Designing a minibinder against a SWIM-type domain-containing protein

The target is a SWIM-type domain-containing protein from unclassified Bacteroidota.

Target sequence: MSNARPNLTEAAIRERTAGGSFERGERYFENDAVQHVTVHPDDDELEAQVQGSETLPYTVTVAYTDDGSVEEAECTCPYHAGSWCKHIVAALLAHLRDARQQETSRLASLLDGMDRDQLASLVKRLAARDPRVVEWLEEERGA

Starting binder sequence: NYKNSPEYQYRLRRQMNPFRAFLYRVYLKWQRYKRSGKDRKKELRYKNRYFRLLALFKRRFLQ

Folding the sequences together gives this model.
């Protein structure tokens, strides 16, 4: 469970791609080309099946570091330019989206039933633990 | 049976060969960690990854 959550951003994924592969991978993800995602948390591994142009889907594997960044990503497709193919991108976006949805749902559950005074107290307690909370709040109010 | 046609077998082989090459690369990583003996966690990771991928390979290409 604890190692199933990726620690990466879409910007970080884009940095590992070239030639429009991020945008193509994004379209693959949006068009449901990622058929199957299996997380093996004891092995820090993601395995995904991504439908491309061939009869059978391509297999993507991702090995994560202990802190959840990507150590290695590979795909069975013929694209090998030293950067990540669209299938790797699609698989990582699928994992990121699922992890973000799980985090959002967990947060919603934690906040459920709190009134304004309770939320204000919670934010003050969090800011006492980490002063960056004030900086983040300033950023959000400027959005 | 369309699976016996030369066209289907060519398409299957086209996908099989890159998968087999990938499977072999994972096997080699497992063997390197096994030989070094310095990182038991990575040795187990690549061993498990290899056998999961081998099972998938057999299911897709050897039926």

Every structure and binding outcome here is computed, and none comes from an experiment.

1. Is a gain, a loss or no change predicted from arginine 60 to histidine, in the binder's second helix? A large gain. Arg60 hydrogen-bonds to the target's Gln49, Thr59 and Pro57 backbone and rests against its Leu56 and Pro57. His60 keeps only the Leu56 contact, while binder Gln15 adds a bond to the target's Thr55 backbone. The lost bonds make the gain hard to explain, though a compact ring may suit this nonpolar loop patch. His60 is carried forward.

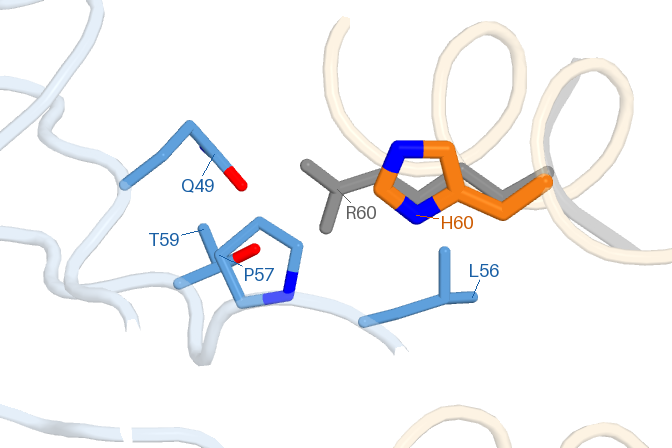
Arginine 60 to histidine, with the old side chain gray, the new one orange and target Gln49, Leu56, Pro57 and Thr59 blue. These views use one predicted model apiece and draw its polar contacts as dashes; only those that persist from model to model count as bonds in the text.

2. Would asparagine 48 to arginine, leucine 53 to serine and leucine 56 to arginine, all in the second helix, strengthen the binder's predicted grip? No, they weaken it greatly. Beforehand, Asn48 hydrogen-bonds to target Asp43, Leu53 grazes target Glu47 and Thr59, and binder Leu56 leans on Thr59. The mutant cannot be placed reliably, so its contacts offer no explanation.

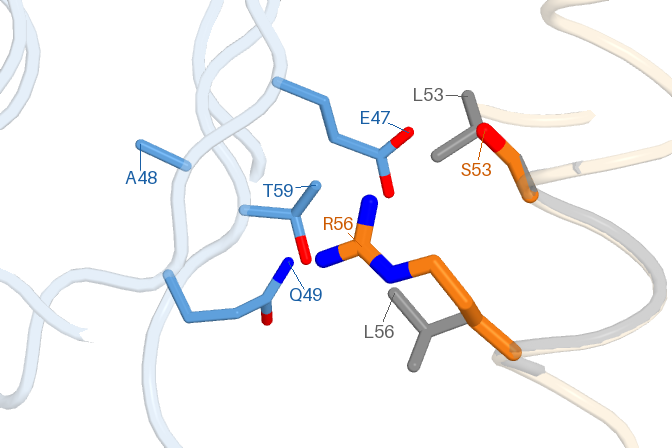
Leucine 56 to arginine and leucine 53 to serine, overlaid on the earlier pose near target Glu47, Gln49 and Thr59.

3. Does leucine 56 to arginine alone improve the binder's predicted binding? No, it is a large regression, again without a dependable bound structure. In this design, the one substitution is enough to do the damage, perhaps because a long, charged side chain replaces the nonpolar contact with target Thr59.

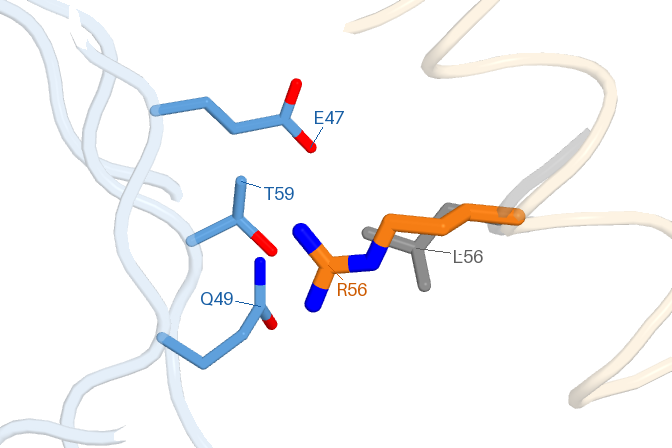
Leucine 56 to arginine, overlaid on the earlier pose near target Glu47, Gln49 and Thr59.

4. True or false: with glutamine 15 to phenylalanine, proline 18 to serine and histidine 60 to tyrosine, predicted binding falls below that of the best design so far. False; it is better. In the first helix, Phe15 gives up glutamine's backbone bonds but extends its packing from target Glu54 and Leu56 to Pro57 and Tyr58. Pro18 only brushes target Thr76, whereas Ser18 bonds to the backbone of Thr76 and Cys77. Tyr60 adds target Pro57 to its Leu56 contact. The salt bridge to target Glu54 passes from binder Arg14 to Arg11. Broader aromatic cover of the loop plausibly helps, but credit cannot be divided. All three substitutions are kept.

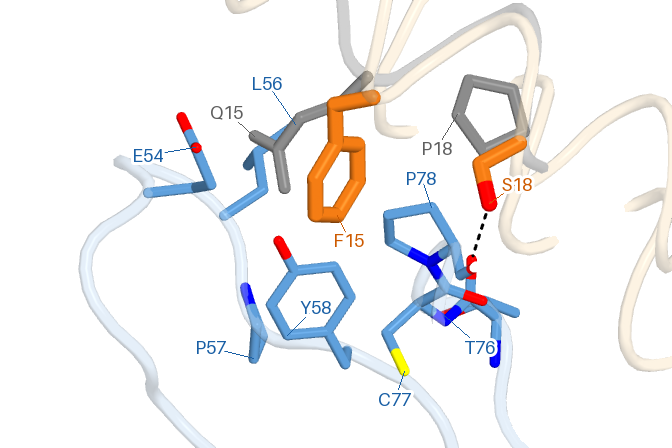
Glutamine 15 to phenylalanine and proline 18 to serine, with target Glu54, Leu56, Pro57, Tyr58, Thr76 and Cys77.

5. Does the model give a gain, a loss or no change for tyrosine 46 to lysine, in the second helix? A large loss. Tyr46 both hydrogen-bonds to and lies against Glu72, on a target strand. Lys46 substitutes a salt bridge, and binder Ser18 and Arg45 each lose a bond to the target's backbone. Opposite charge apparently cannot replace the ring's fit.

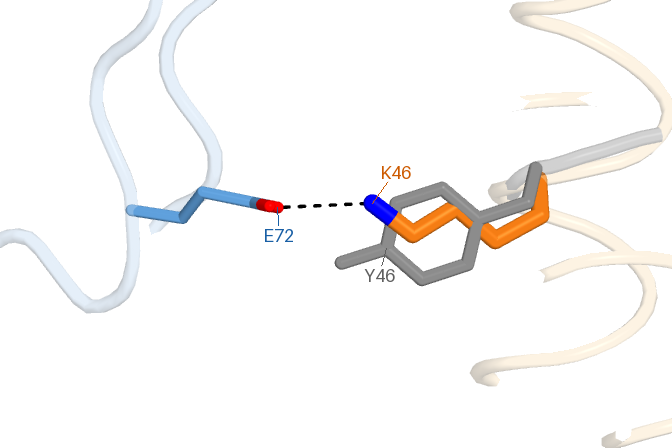
Tyrosine 46 to lysine beside target Glu72.

6. Would tyrosine 46 to isoleucine tighten the modelled grip? No, it loosens it sharply, leaving no trustworthy placement on the target. Isoleucine is shorter and cannot hydrogen-bond to target Glu72 through its side chain, which suggests that nonpolar bulk alone is not enough.

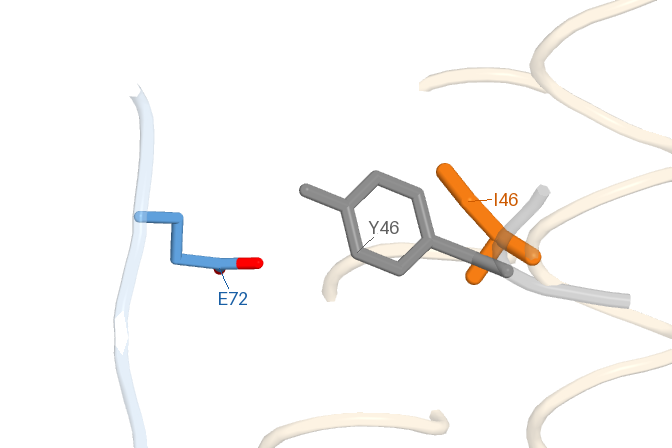
Tyrosine 46 to isoleucine, overlaid on the earlier pose beside target Glu72.

7. Is the mutant with phenylalanine 19 to glutamine, phenylalanine 22 to histidine and lysine 29 to tyrosine, all in the first helix, a predicted improvement? No, a regression. Gln19 preserves the contact with target Thr76. Phe22 spans the target's Thr61, Glu74, Cys75 and Thr76, whereas His22 covers only Glu74 and Thr76, adding a hydrogen bond to Glu74. Tyr29 forfeits lysine's salt bridges to target Glu72 and Glu74 and finds no lasting partner. Reduced packing and lost charge pairing could both contribute.

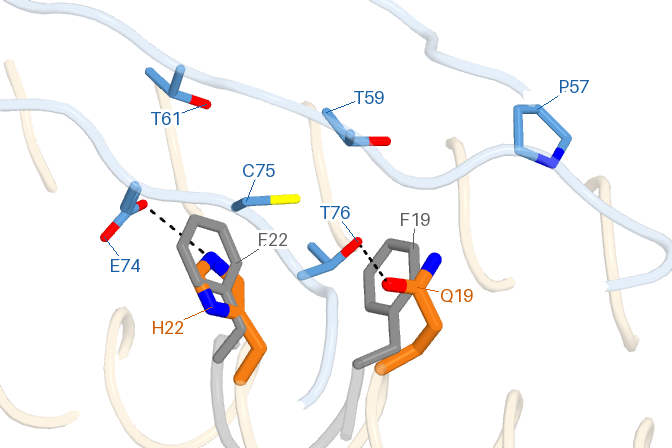
Phenylalanine 22 to histidine and phenylalanine 19 to glutamine, with target Thr61, Glu74, Cys75 and Thr76.

8. True or false: phenylalanine 15 to aspartate, phenylalanine 19 to alanine and phenylalanine 22 to tyrosine lower predicted binding. True, by a wide margin. Asp15 hydrogen-bonds to target Thr55 and Tyr58 but abandons the packing on Glu54, Leu56 and Pro57. Ala19 hardly reaches target Thr76. Tyr22 bonds to target Thr61 and meets Thr59 but leaves Cys75. Binder Arg45 also loses its bridge to target Glu71. The new hydrogen bonds seem poor compensation for lost ring surface, and this acidic target may repel aspartate.

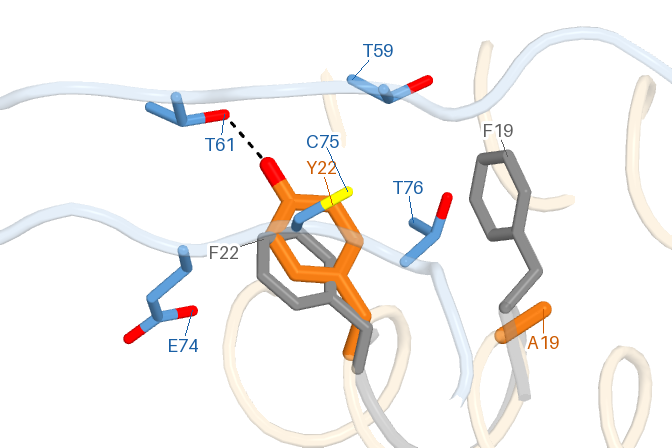
Phenylalanine 22 to tyrosine and phenylalanine 19 to alanine, with target Thr59, Thr61, Glu74, Cys75 and Thr76.

9. Should we expect a gain, a loss or no change from arginine 11 to histidine, lysine 42 to asparagine and arginine 45 to tyrosine? A large predicted loss, with no reliable bound arrangement. Arg11, in the first helix, pairs with target Glu54. Lys42 and Arg45, in the second, pair with target Glu71, and Arg45 also grips Asp43. Removing three positive charges probably undermines the attraction, though their separate roles are unresolved.

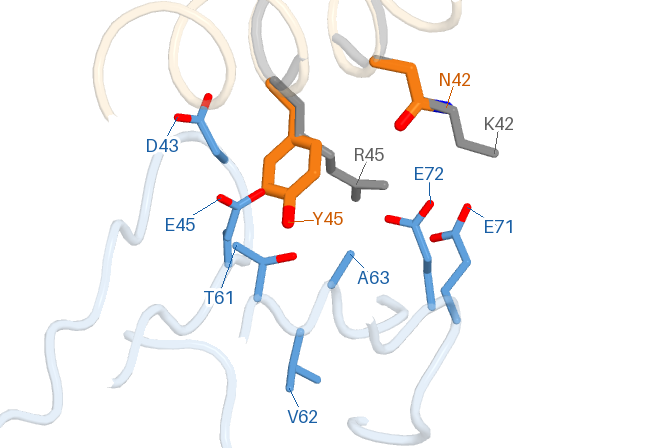
Arginine 45 to tyrosine and lysine 42 to asparagine, overlaid on the earlier pose near target Asp43, Ala63 and Glu71.

10. Would serine 18 to arginine, asparagine 48 to arginine and leucine 56 to arginine strengthen the computed grip? Yes, they do. Arg18 trades serine's backbone bonds for packing against target Pro78, while binder Phe19 leaves target Thr76. Arg48 turns a hydrogen bond with target Asp43 into a salt bridge. Binder Leu56 by now only skims target Gln49 and Thr59, whereas Arg56 bridges to Glu47 and bonds to Gln49. Added charge pairing is a plausible cause. Arg56 hurts in mutant 3, so its effect seems to depend on the surrounding sequence. All three are carried forward.

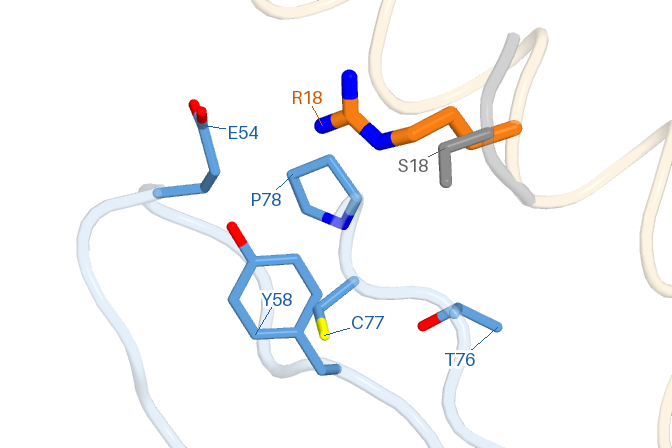
Serine 18 to arginine, with target Thr76, Cys77 and Pro78.

11. Do lysine 42 to phenylalanine, arginine 45 to leucine and tyrosine 46 to leucine improve predicted binding? No, they bring a large regression, and the model finds no convincing placement. These second-helix neighbours normally hold the target's Asp43, Glu71 and Glu72. Nonpolar replacements can supply neither their salt bridges nor their side-chain hydrogen bonds, a likely mismatch with this acidic patch.

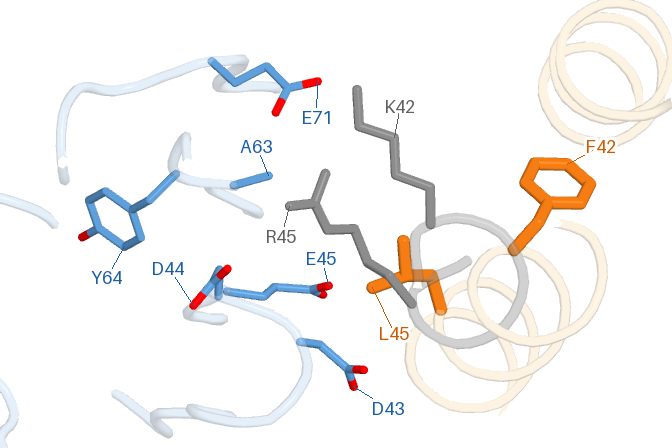
Arginine 45 to leucine and lysine 42 to phenylalanine, overlaid on the earlier pose near target Asp43, Tyr64 and Glu71.

12. True or false: with tyrosine 46 to proline, the binder is predicted to bind less well. True, far less well. Pro46 loses target Glu72 and makes no stable contact, while binder Lys41 and Lys42 lose their bridges to target Asp44 and Glu71. Besides lacking tyrosine's ring and hydroxyl, proline may distort the helix.

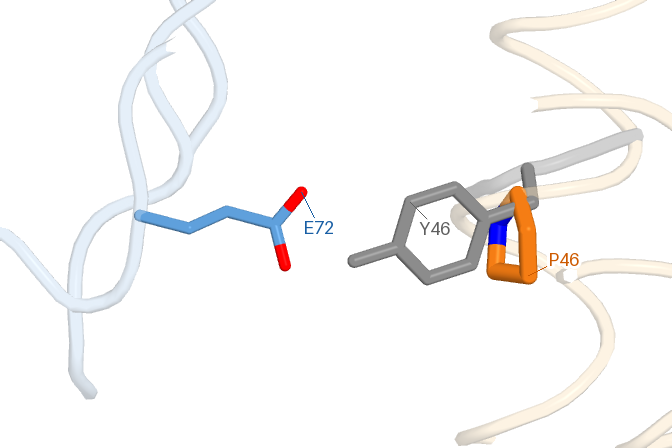
Tyrosine 46 to proline beside target Glu72.

13. Is tyrosine 60 to arginine a predicted gain, loss or no change? A loss. Arg60 recovers hydrogen bonds to target Gln49 and the Pro57 backbone and still touches Pro57, but gives up target Leu56. Binder Arg56 meanwhile loses its own bond to Gln49, so the arginines may compete. As in mutant 1, a ring fares better here.

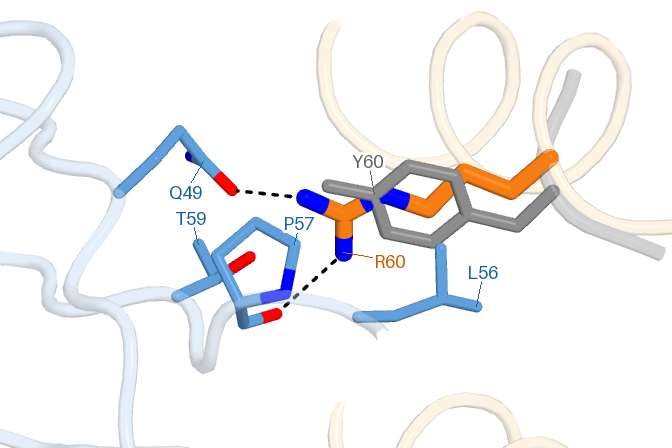
Tyrosine 60 to arginine, with target Gln49, Leu56, Pro57 and Thr59.

14. Would tyrosine 46 to arginine strengthen the predicted hold on the target? No, it weakens it greatly. Like lysine, Arg46 forms a salt bridge with target Glu72 but lacks tyrosine's packing. A new contact between binder Leu53 and target Thr61 does not compensate. The position seems to need shape as well as polarity.

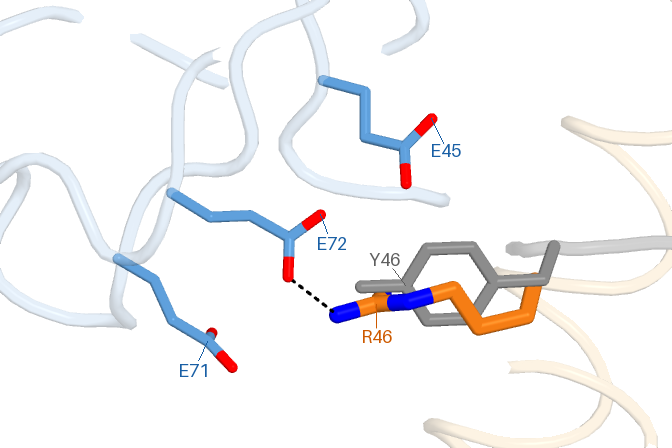
Tyrosine 46 to arginine, with target Glu45, Glu71 and Glu72.

15. Does the mutant with arginine 18 to tyrosine, arginine 49 to histidine and arginine 52 to leucine improve modelled binding? No, it is a large regression. Tyr18 retains the contact with target Pro78. In the second helix, His49 still touches target Thr61 but exchanges salt bridges to Glu45 and Glu72 for a hydrogen bond to Glu45. Leu52 merely rests on target Glu47, losing arginine's bridges to Glu45 and Glu47 and its bond to His40. The lost charge pairs are the likeliest cause.

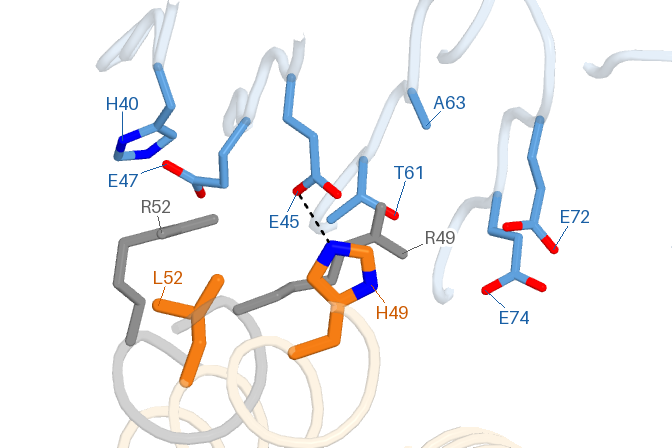
Arginine 49 to histidine and arginine 52 to leucine, with target His40, Glu45, Glu47, Thr61 and Glu72.

16. True or false: arginine 11 to methionine, leucine 44 to isoleucine and arginine 45 to leucine leave predicted binding below that of the best design so far. True, far below. Met11 loses the bridge to target Glu54, and Ile44 loses leucine's faint contact with target Asp43. Leu45 still touches Asp43 but drops arginine's bonds to the target's Asp43 and Tyr64 backbone, its Ala63 contact and its Glu71 bridge. Arg45 looks important, although it is never replaced alone.

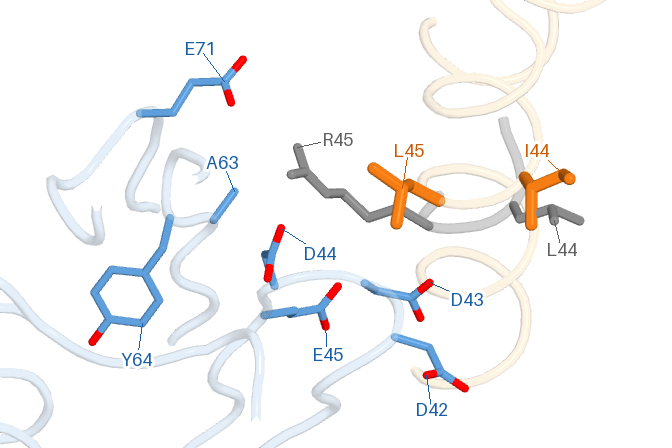
Arginine 45 to leucine and leucine 44 to isoleucine, with target Asp43, Ala63, Tyr64 and Glu71.

The best design overall is mutant 10, which has a confidently modelled interface and is predicted to bind far better than the start. It differs from the start at Phe15, Arg18, Arg48, Arg56 and Tyr60.

Final binder sequence: NYKNSPEYQYRLRRFMNRFRAFLYRVYLKWQRYKRSGKDRKKELRYKRRYFRLLARFKRYFLQ

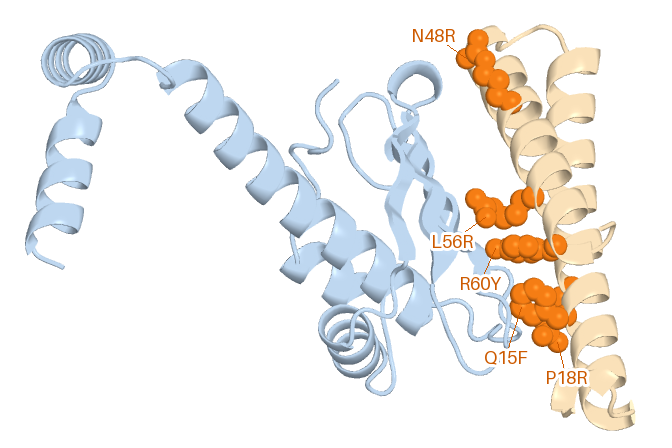
The final complex, with the target pale blue, the binder pale orange and side chains that differ from the start as orange spheres.

The predictions favor long, positive side chains facing the target's acidic surface. Binder Lys41, Lys42, Arg45, Arg48, Arg49, Arg52 and Arg56 together meet target Asp43, Asp44, Glu45, Glu47, Asp66, Glu71 and Glu72. On the first helix, Lys29 pairs with target Glu72 and Glu74, and Arg11 with Glu54. Evidence for these charges comes mainly from grouped substitutions, and Arg56 is tolerated in only one of the settings tried.

They also favor rings at particular spots: binder Phe15 and Tyr60 over target Leu56 and Pro57, Phe22 across target Thr61 and Glu74 to Thr76, and, most clearly, Tyr46 against target Glu72. They disfavor stripping charge from the second helix, trading broad packing for a few hydrogen bonds, and putting arginine at position 60. At position 46, charged and nonpolar replacements alike fare much worse than tyrosine, even when they form a salt bridge.